# Binder replacements against the GspE N-terminal domain

The target is the type II secretion system protein GspE N-terminal domain-containing protein from Chromatiaceae.

Target sequence: MRIEATDSLDFPVFFGRFLVLSGLLTDDDIAEASALQKDLAATAFFILIERRLLSVEDMARALAYQREHLTRFPDALSALKILPPARIADAMRLAQSNRIRLGEILVLQGKITRKELEDALRRHRAHQGSLGLEKPMGIE

Starting binder sequence: DEARRRLEAIVQRSINIFKNAMRQNGIDYEKYFGNLDELEISEPGAFVRRAQELLAEKAREAAAQ

Modelled complex:
């Protein structure tokens, strides 16, 4: 039964969850795309080494810290005092410009069409807006 | 098929960026990974794990100095 179950929700949901609740995709579909997104996002930080914004040694320290303390990468850079805050922001901007969004990965994996993605993004934004939110959660 | 080829191109670009970064730093990644030119296009997670293992090794070497 494909039901607009998200129309009955009165709280915000992340975009991946929204797709599952909308009946477009399964939890396994989202898990597979999210795993690939995470793997590709990790490789994007090698751009920081190639562009000489971080040394190999400092990247390795930050990644090890991130795993040990379960923190986000920019928080690891800050905690280890590898870069000042402005330089961290520059590095994250560069890395994020290379990031592939979950929706794009889903299209590239053939799980939805581009049109289905665009429609789902509009419906998700409308759902969040009906709850007073301006930005969809989990689209990053 | 077009979508699959594009995804494979994205993965290959990530591998090339890693190779360039390692060469810039004089790191002989081929002794650790073998030939990356054909490695892991279909398995990007395995490439990521092995690349992270190499970085962890370099971090341990740097700490010992």
């Amino acid at each position: 039964m494909r039901i607009e179950a998200t129309d009955s929700l009165d709280f915000p949901v992340f975009f991946g969850r929204f797709l599952v609740l909308s009946g477009l995709l399964t939890d396994d579909d989202i898990a597979e795309a999210s795993a690939l997104q995470k793997d590709l996002a990790a490789t994007a930080f090698f751009i920081l080494i190639e562009r000489r914004l971080l040394s190999v040694e400092d990247m390795a320290r930050a990644l090890a810290y991130q795993r040990e303390h379960l923190t986000r990468f920019p928080d690891a850079l800050s905690a280890l005092k590898i870069l000042p805050p402005a330089r961290i922001a520059d590095a994250m901007r560069l890395a994020q410009s290379n990031r592939i969004r979950l929706g794009e990965i889903l299209v590239l994996q053939g799980k939805i069409t581009r049109k289905e993605l665009e429609d789902a993004l509009r419906r998700h934004r409308a759902h969040q807006g009906s709850l007073g939110l301006e930005k969809p959660m989990g689209i990053e | 098929d077009e979508a699959r080829r594009r995804l494979e191109a994205i993965v290959q670009r990530s591998i090339n960026i890693f190779k360039n970064a390692m060469r810039q730093n004089g790191i002989d990644y081929e002794k650790y990974f073998g030939n990356l030119d054909e490695l892991e296009i279909s398995e990007p997670g395995a490439f990521v794990r092995r690349a992270q293992e190499l970085l962890a090794e370099k971090a341990r070497e740097a700490a010992a100095q």

All structures and binding effects described here come from computation and have not been measured in an experiment.

## 1. Q52R

Q52R, in the binder's second helix, is predicted to diminish binding. Neither this variant nor the starting design can be placed reliably on the target, so no contact explains the result. The starting design remains the template for further replacements.

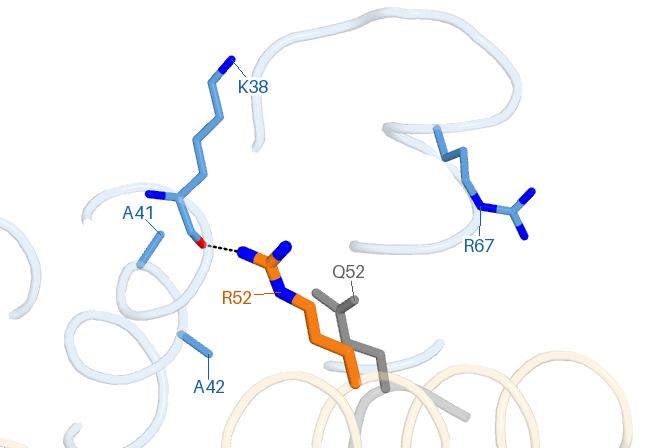
Q52R near target K38, A41, A42 and R67, with the old side chain gray, the new one orange and target residues blue. Throughout, dashed lines are the polar contacts of just the one model drawn; the text counts only contacts that most of the models share.

## 2. F47Q

With F47Q, also in helix 2, computed binding goes down. A polar amide replaces an aromatic ring, but the binder's placement is uncertain with either, leaving the cause open.

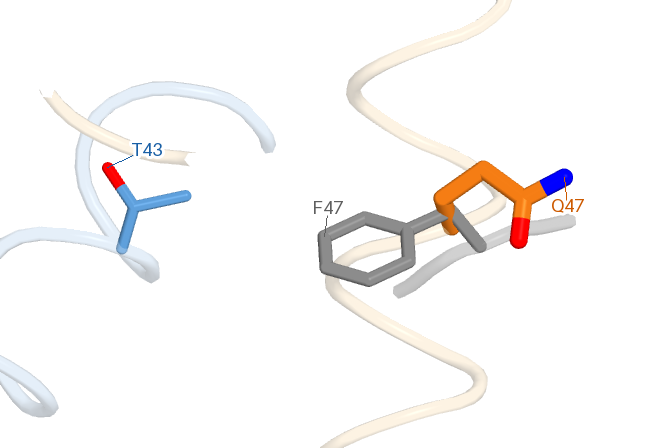
F47Q beside target T43.

## 3. N20D

Predicted affinity is lower with N20D. The replacement adds a negative charge to helix 1 with little change in shape, though without a dependable pose its effect cannot be traced.

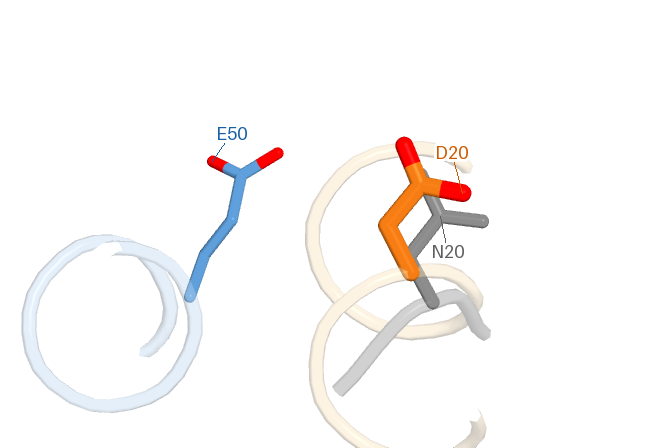
N20D beside target E50.

## 4. A59L

A59L scores below the template in the prediction. Enlarging this helix 2 side chain leaves the docking unresolved, and the starting sequence is retained.

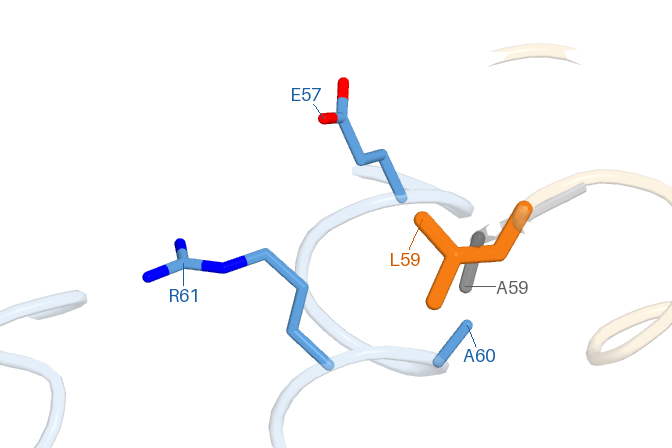
A59L near target E57, A60 and R61.

## 5. S14K

S14K is predicted to boost binding and becomes the template. A well-defined complex now emerges, in which K14 on helix 1 lies against target T43 and hydrogen-bonds to target N98, including its backbone. Lysine's long hydrocarbon stem and terminal amine plausibly combine packing and hydrogen bonding at a distance serine cannot span.

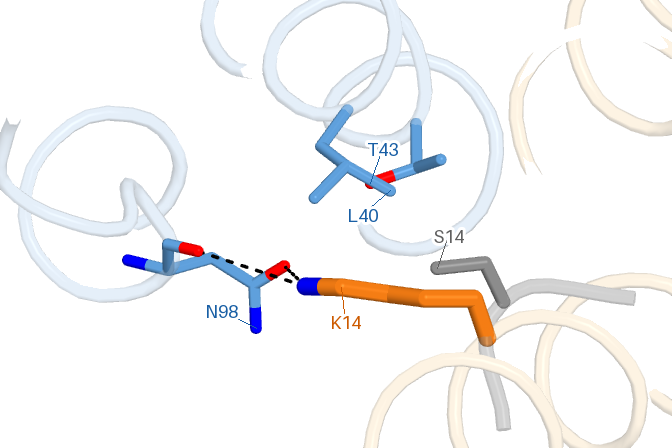
S14K with target L40, T43 and N98.

## 6. Q24A

Computed binding goes down sharply with Q24A. In the template, Q24 of helix 1 rests against target E50 and R52 and hydrogen-bonds to the E50 backbone. Alanine has neither the reach nor the amide, and the variant loses its defined pose, suggesting that Q24 is an anchor. The glutamine stays.

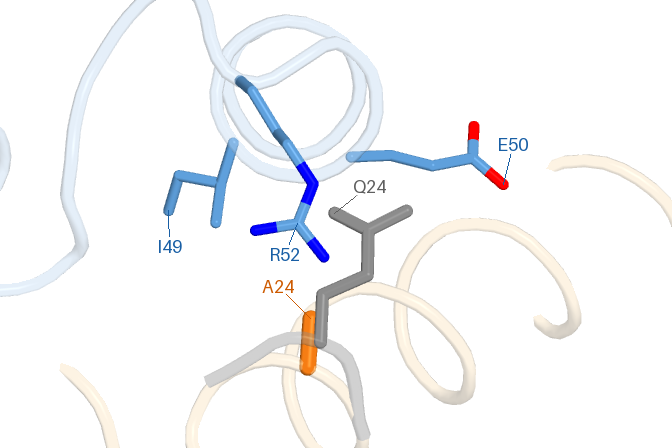
Q24A with target I49, E50 and R52.

## 7. A59R

Predicted affinity is much lower with A59R. Binder A59 sits against target A60, whereas the arginine variant has no reliable placement. Such a close approach may leave little room for a long, charged side chain, a reading compatible with the earlier leucine result.

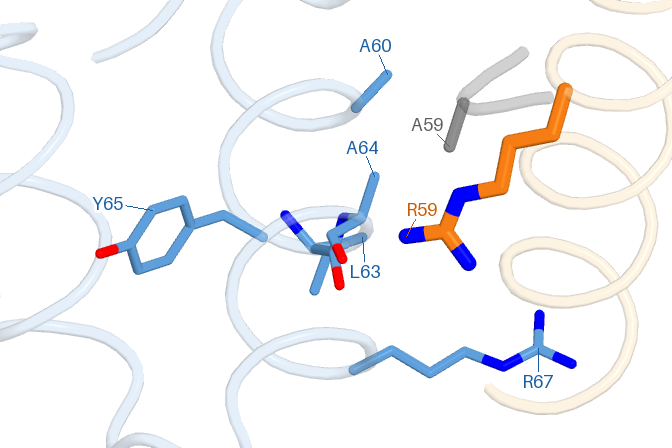
A59R laid onto the template's pose, near target A60, L63, A64, Y65 and R67.

## 8. F47L and A59S

Together, F47L and A59S are predicted to diminish binding. Binder F47 contacts target F46, and binder A59 contacts target A60; after the replacements, the docking becomes uncertain. Losing the aromatic ring or adding a hydroxyl at a nonpolar contact could each be responsible, and neither change is kept.

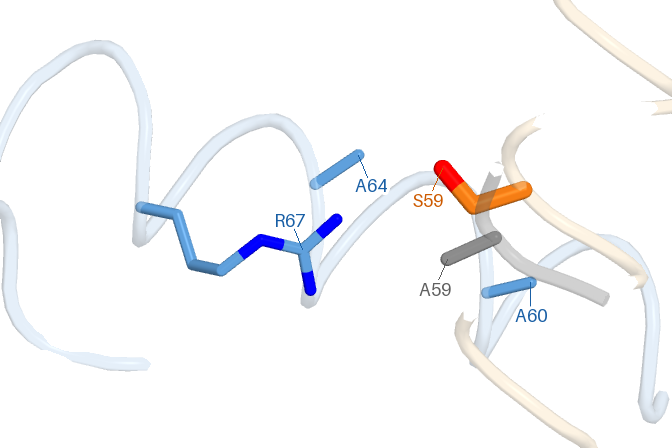
A59S near target A60, A64 and R67.

## 9. F18M

F18M, in helix 1, leaves predicted affinity about the same. Methionine keeps phenylalanine's contact with target F46 and also reaches target T43.

Nearby, binder K14 gains target L40 and I100, and binder A21 gains target F46. Binder I17 and F47 lose target F46, and binder Q24 loses target R52. These shifts appear to balance, and the template keeps F18.

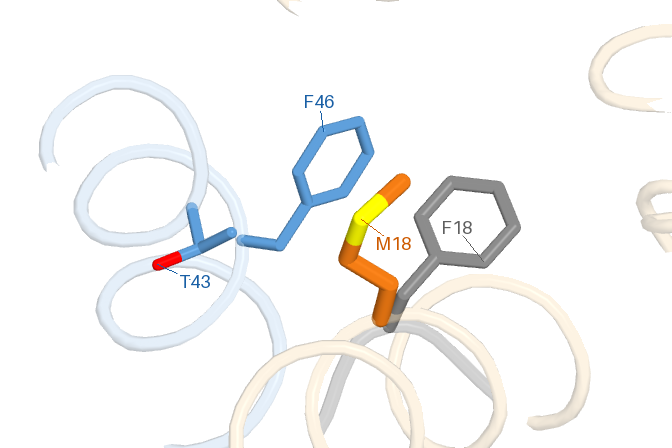
F18M with target T43 and F46.

## 10. I10L

Computed binding goes down with I10L. I10, on helix 1, nestles against target I100 and L108, but the leucine variant cannot be positioned with confidence. Since the two side chains are isomers, the shape of the branching probably matters more here than hydrophobicity alone.

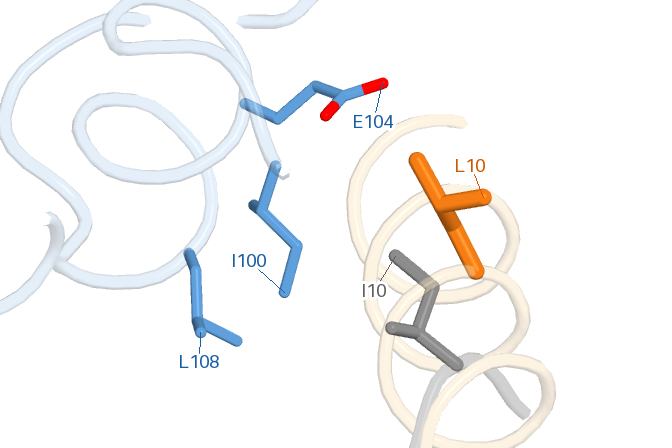
I10L with target I100, E104 and L108.

## 11. M22Q

M22Q scores far below the template in the prediction, and the defined pose disappears. M22 of helix 1 only grazes target V56, so its contacts do not explain a loss this large. The methionine may instead support the binder's own fold.

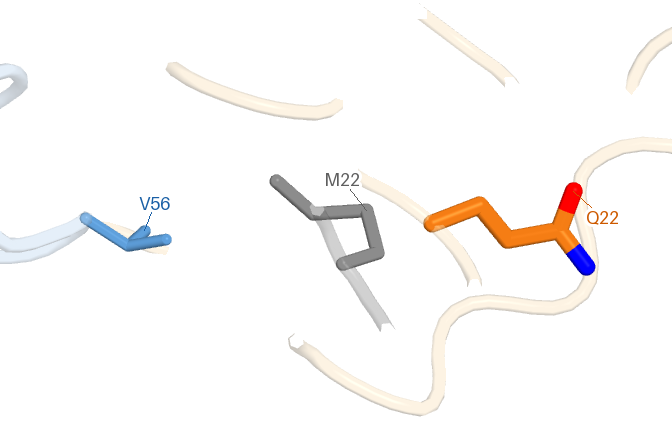
M22Q beside target V56.

## 12. Q52E

Predicted affinity is lower with Q52E. Binder Q52 makes only marginal contact with target A42, and the glutamate variant has no settled pose. Arginine also fared poorly here, so charge of either sign may be unwelcome. The template still carries only S14K.

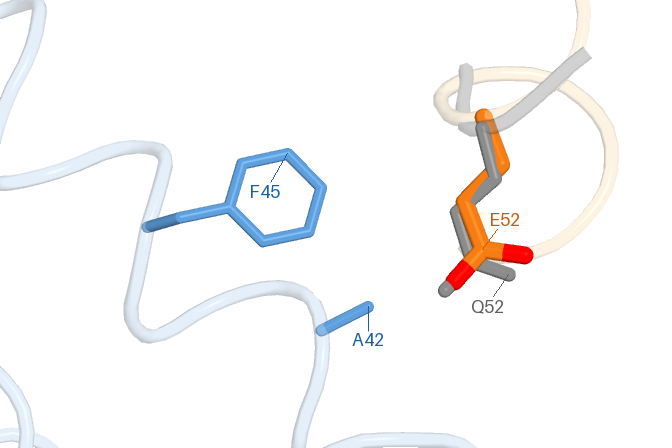
Q52E near target A42 and F45.

## 13. P44F

P44F is predicted to boost binding greatly and joins S14K in the template. The proline in helix 2 touches target L36, while phenylalanine lies across target D39, L40 and T43. Binder K14 also gains contact with target L40. The broad ring probably covers this stretch of target helix more fully than proline can.

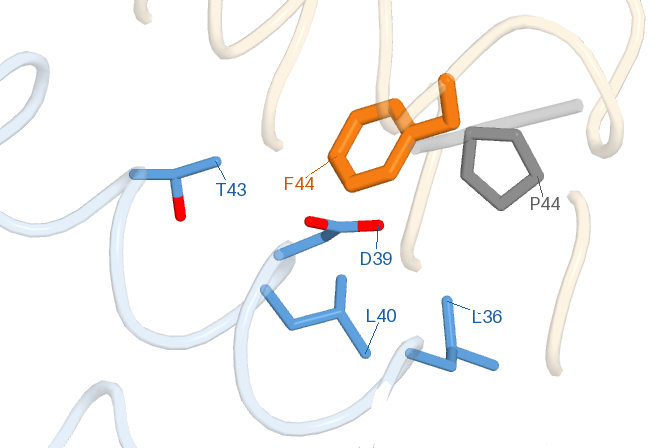
P44F with target L36, D39, L40 and T43.

## 14. F18M

On the template containing F44, F18M again leaves computed binding essentially unchanged. Both side chains contact target F46. Binder A21, Q52 and L55 gain that ring as F47 loses it, while binder K14 loses target L40 and binder L55 loses target I49. Position 18 seems to accept either large nonpolar residue, and F18 stays.

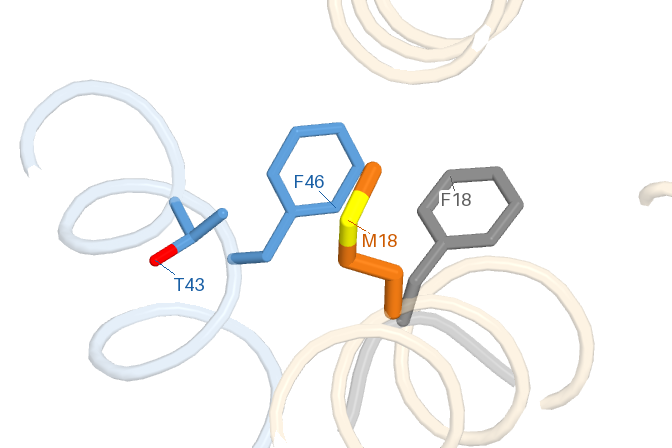
F18M with target T43 and F46.

## 15. Q52F and A62R

Computed binding goes up with Q52F and A62R, and both enter the template. Where binder Q52 touched target F45, F52 fits among target A42, F45, F46, M59 and L63, a nonpolar patch well suited to an aromatic ring. Further along helix 2, A62 had no persistent partner, but R62 lies against target E57 and forms a salt bridge with it.

Binder N20 also gains a hydrogen bond to target E50, and binder L55 gains target F46 and M59. Binder K14 loses target L40, and binder A59 loses target A60. Both replacements make chemical sense, but their contributions cannot be separated.

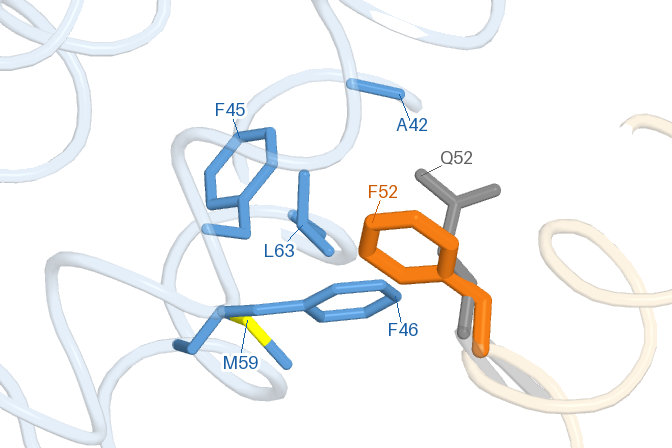
Q52F with target A42, F45, F46, M59 and L63.

## 16. V48H

V48H is predicted to diminish binding. Valine on helix 2 only brushes target D39, A42 and T43, whereas histidine presses against D39 and A42 and hydrogen-bonds to D39.

Binder K14 gains target L40, and binder I17 and F18 gain target T43. However, binder I10 loses target I100, binder N25 loses target V56, and binder F44 loses target T43. The new hydrogen bond may not repay the disturbed packing and the cost of burying a polar ring, and V48 is retained.

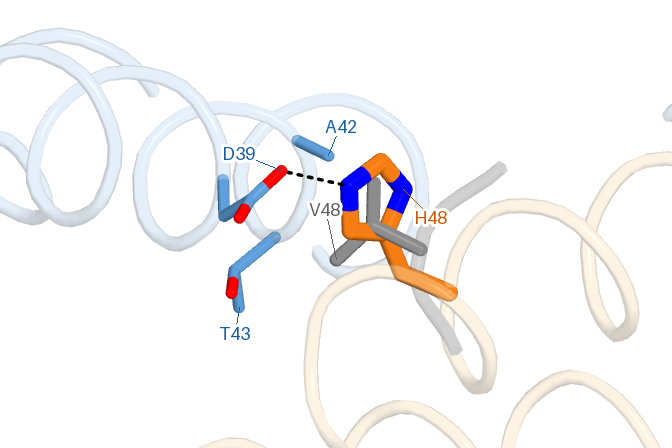
V48H with target D39, A42 and T43.

## 17. A3D

Predicted affinity is about the same with A3D. Near the start of helix 1, alanine touches target L108; aspartate keeps this contact and adds target V107, while binder I10 loses L108. A charge is perhaps tolerated because the helix end stays exposed to water. The template keeps A3.

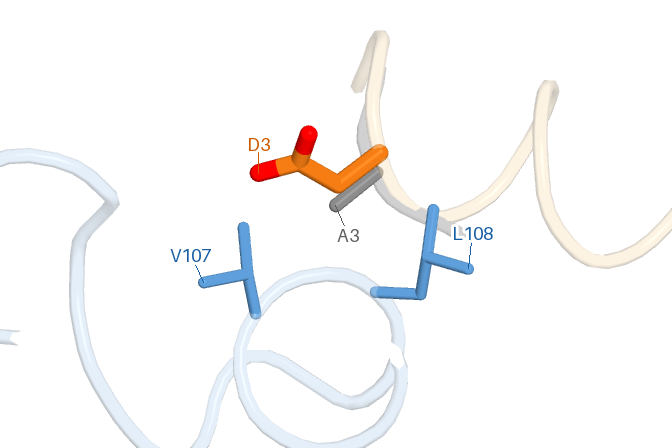
A3D with target V107 and L108.

## 18. R6Y and Q24N

The variant combining R6Y and Q24N scores far below the template in the prediction and has no trustworthy pose. Binder R6 forms a salt bridge with target E104 and rests on target L108, although it lies near the like charge of target R114. Tyrosine cannot preserve that salt bridge.

Asparagine, being shorter than Q24, may fall short of the hydrogen bond to the target E50 backbone. This would agree with Q24A, but the loss cannot be assigned to either replacement alone.

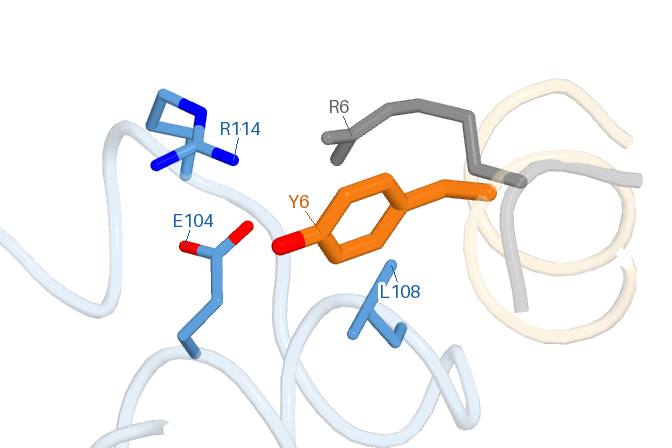
R6Y laid onto the template's pose, near target E104, L108 and R114.

## What the target favors

The best design carries S14K, P44F, Q52F and A62R. It has a well-defined modelled interface and far higher predicted affinity than the starting design.

Final binder sequence: DEARRRLEAIVQRKINIFKNAMRQNGIDYEKYFGNLDELEISEFGAFVRRAFELLAEKARERAAQ

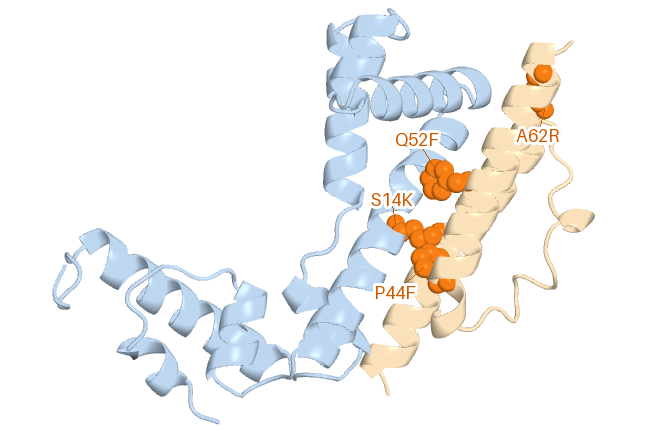
The final complex, with the target pale blue, the binder pale orange and the side chains that differ from the start as orange spheres.

The predictions favor a nonpolar center around target F46, formed by binder I17, F18, F47, A51, F52 and L55, with methionine also acceptable at 18. They favor phenylalanine at binder position 44, across target D39, L40 and T43, and isoleucine at 10, against target I100 and L108.

Around this center, the models favor long polar side chains: binder K14 reaching target N98, and binder Q24 reaching the backbone of target E50. Binder R6 and R62 pair with target E104 and E57, although neither arginine is tested alone, and the benefit of F52 is seen only alongside R62.

The predictions argue against shortening binder Q24, enlarging A59, placing a charge at 52, or introducing leucine at 10, aspartate at 20, glutamine at 22 or 47, or histidine at 48. Added contacts appear most useful when they suit the local chemistry and leave the main packing intact.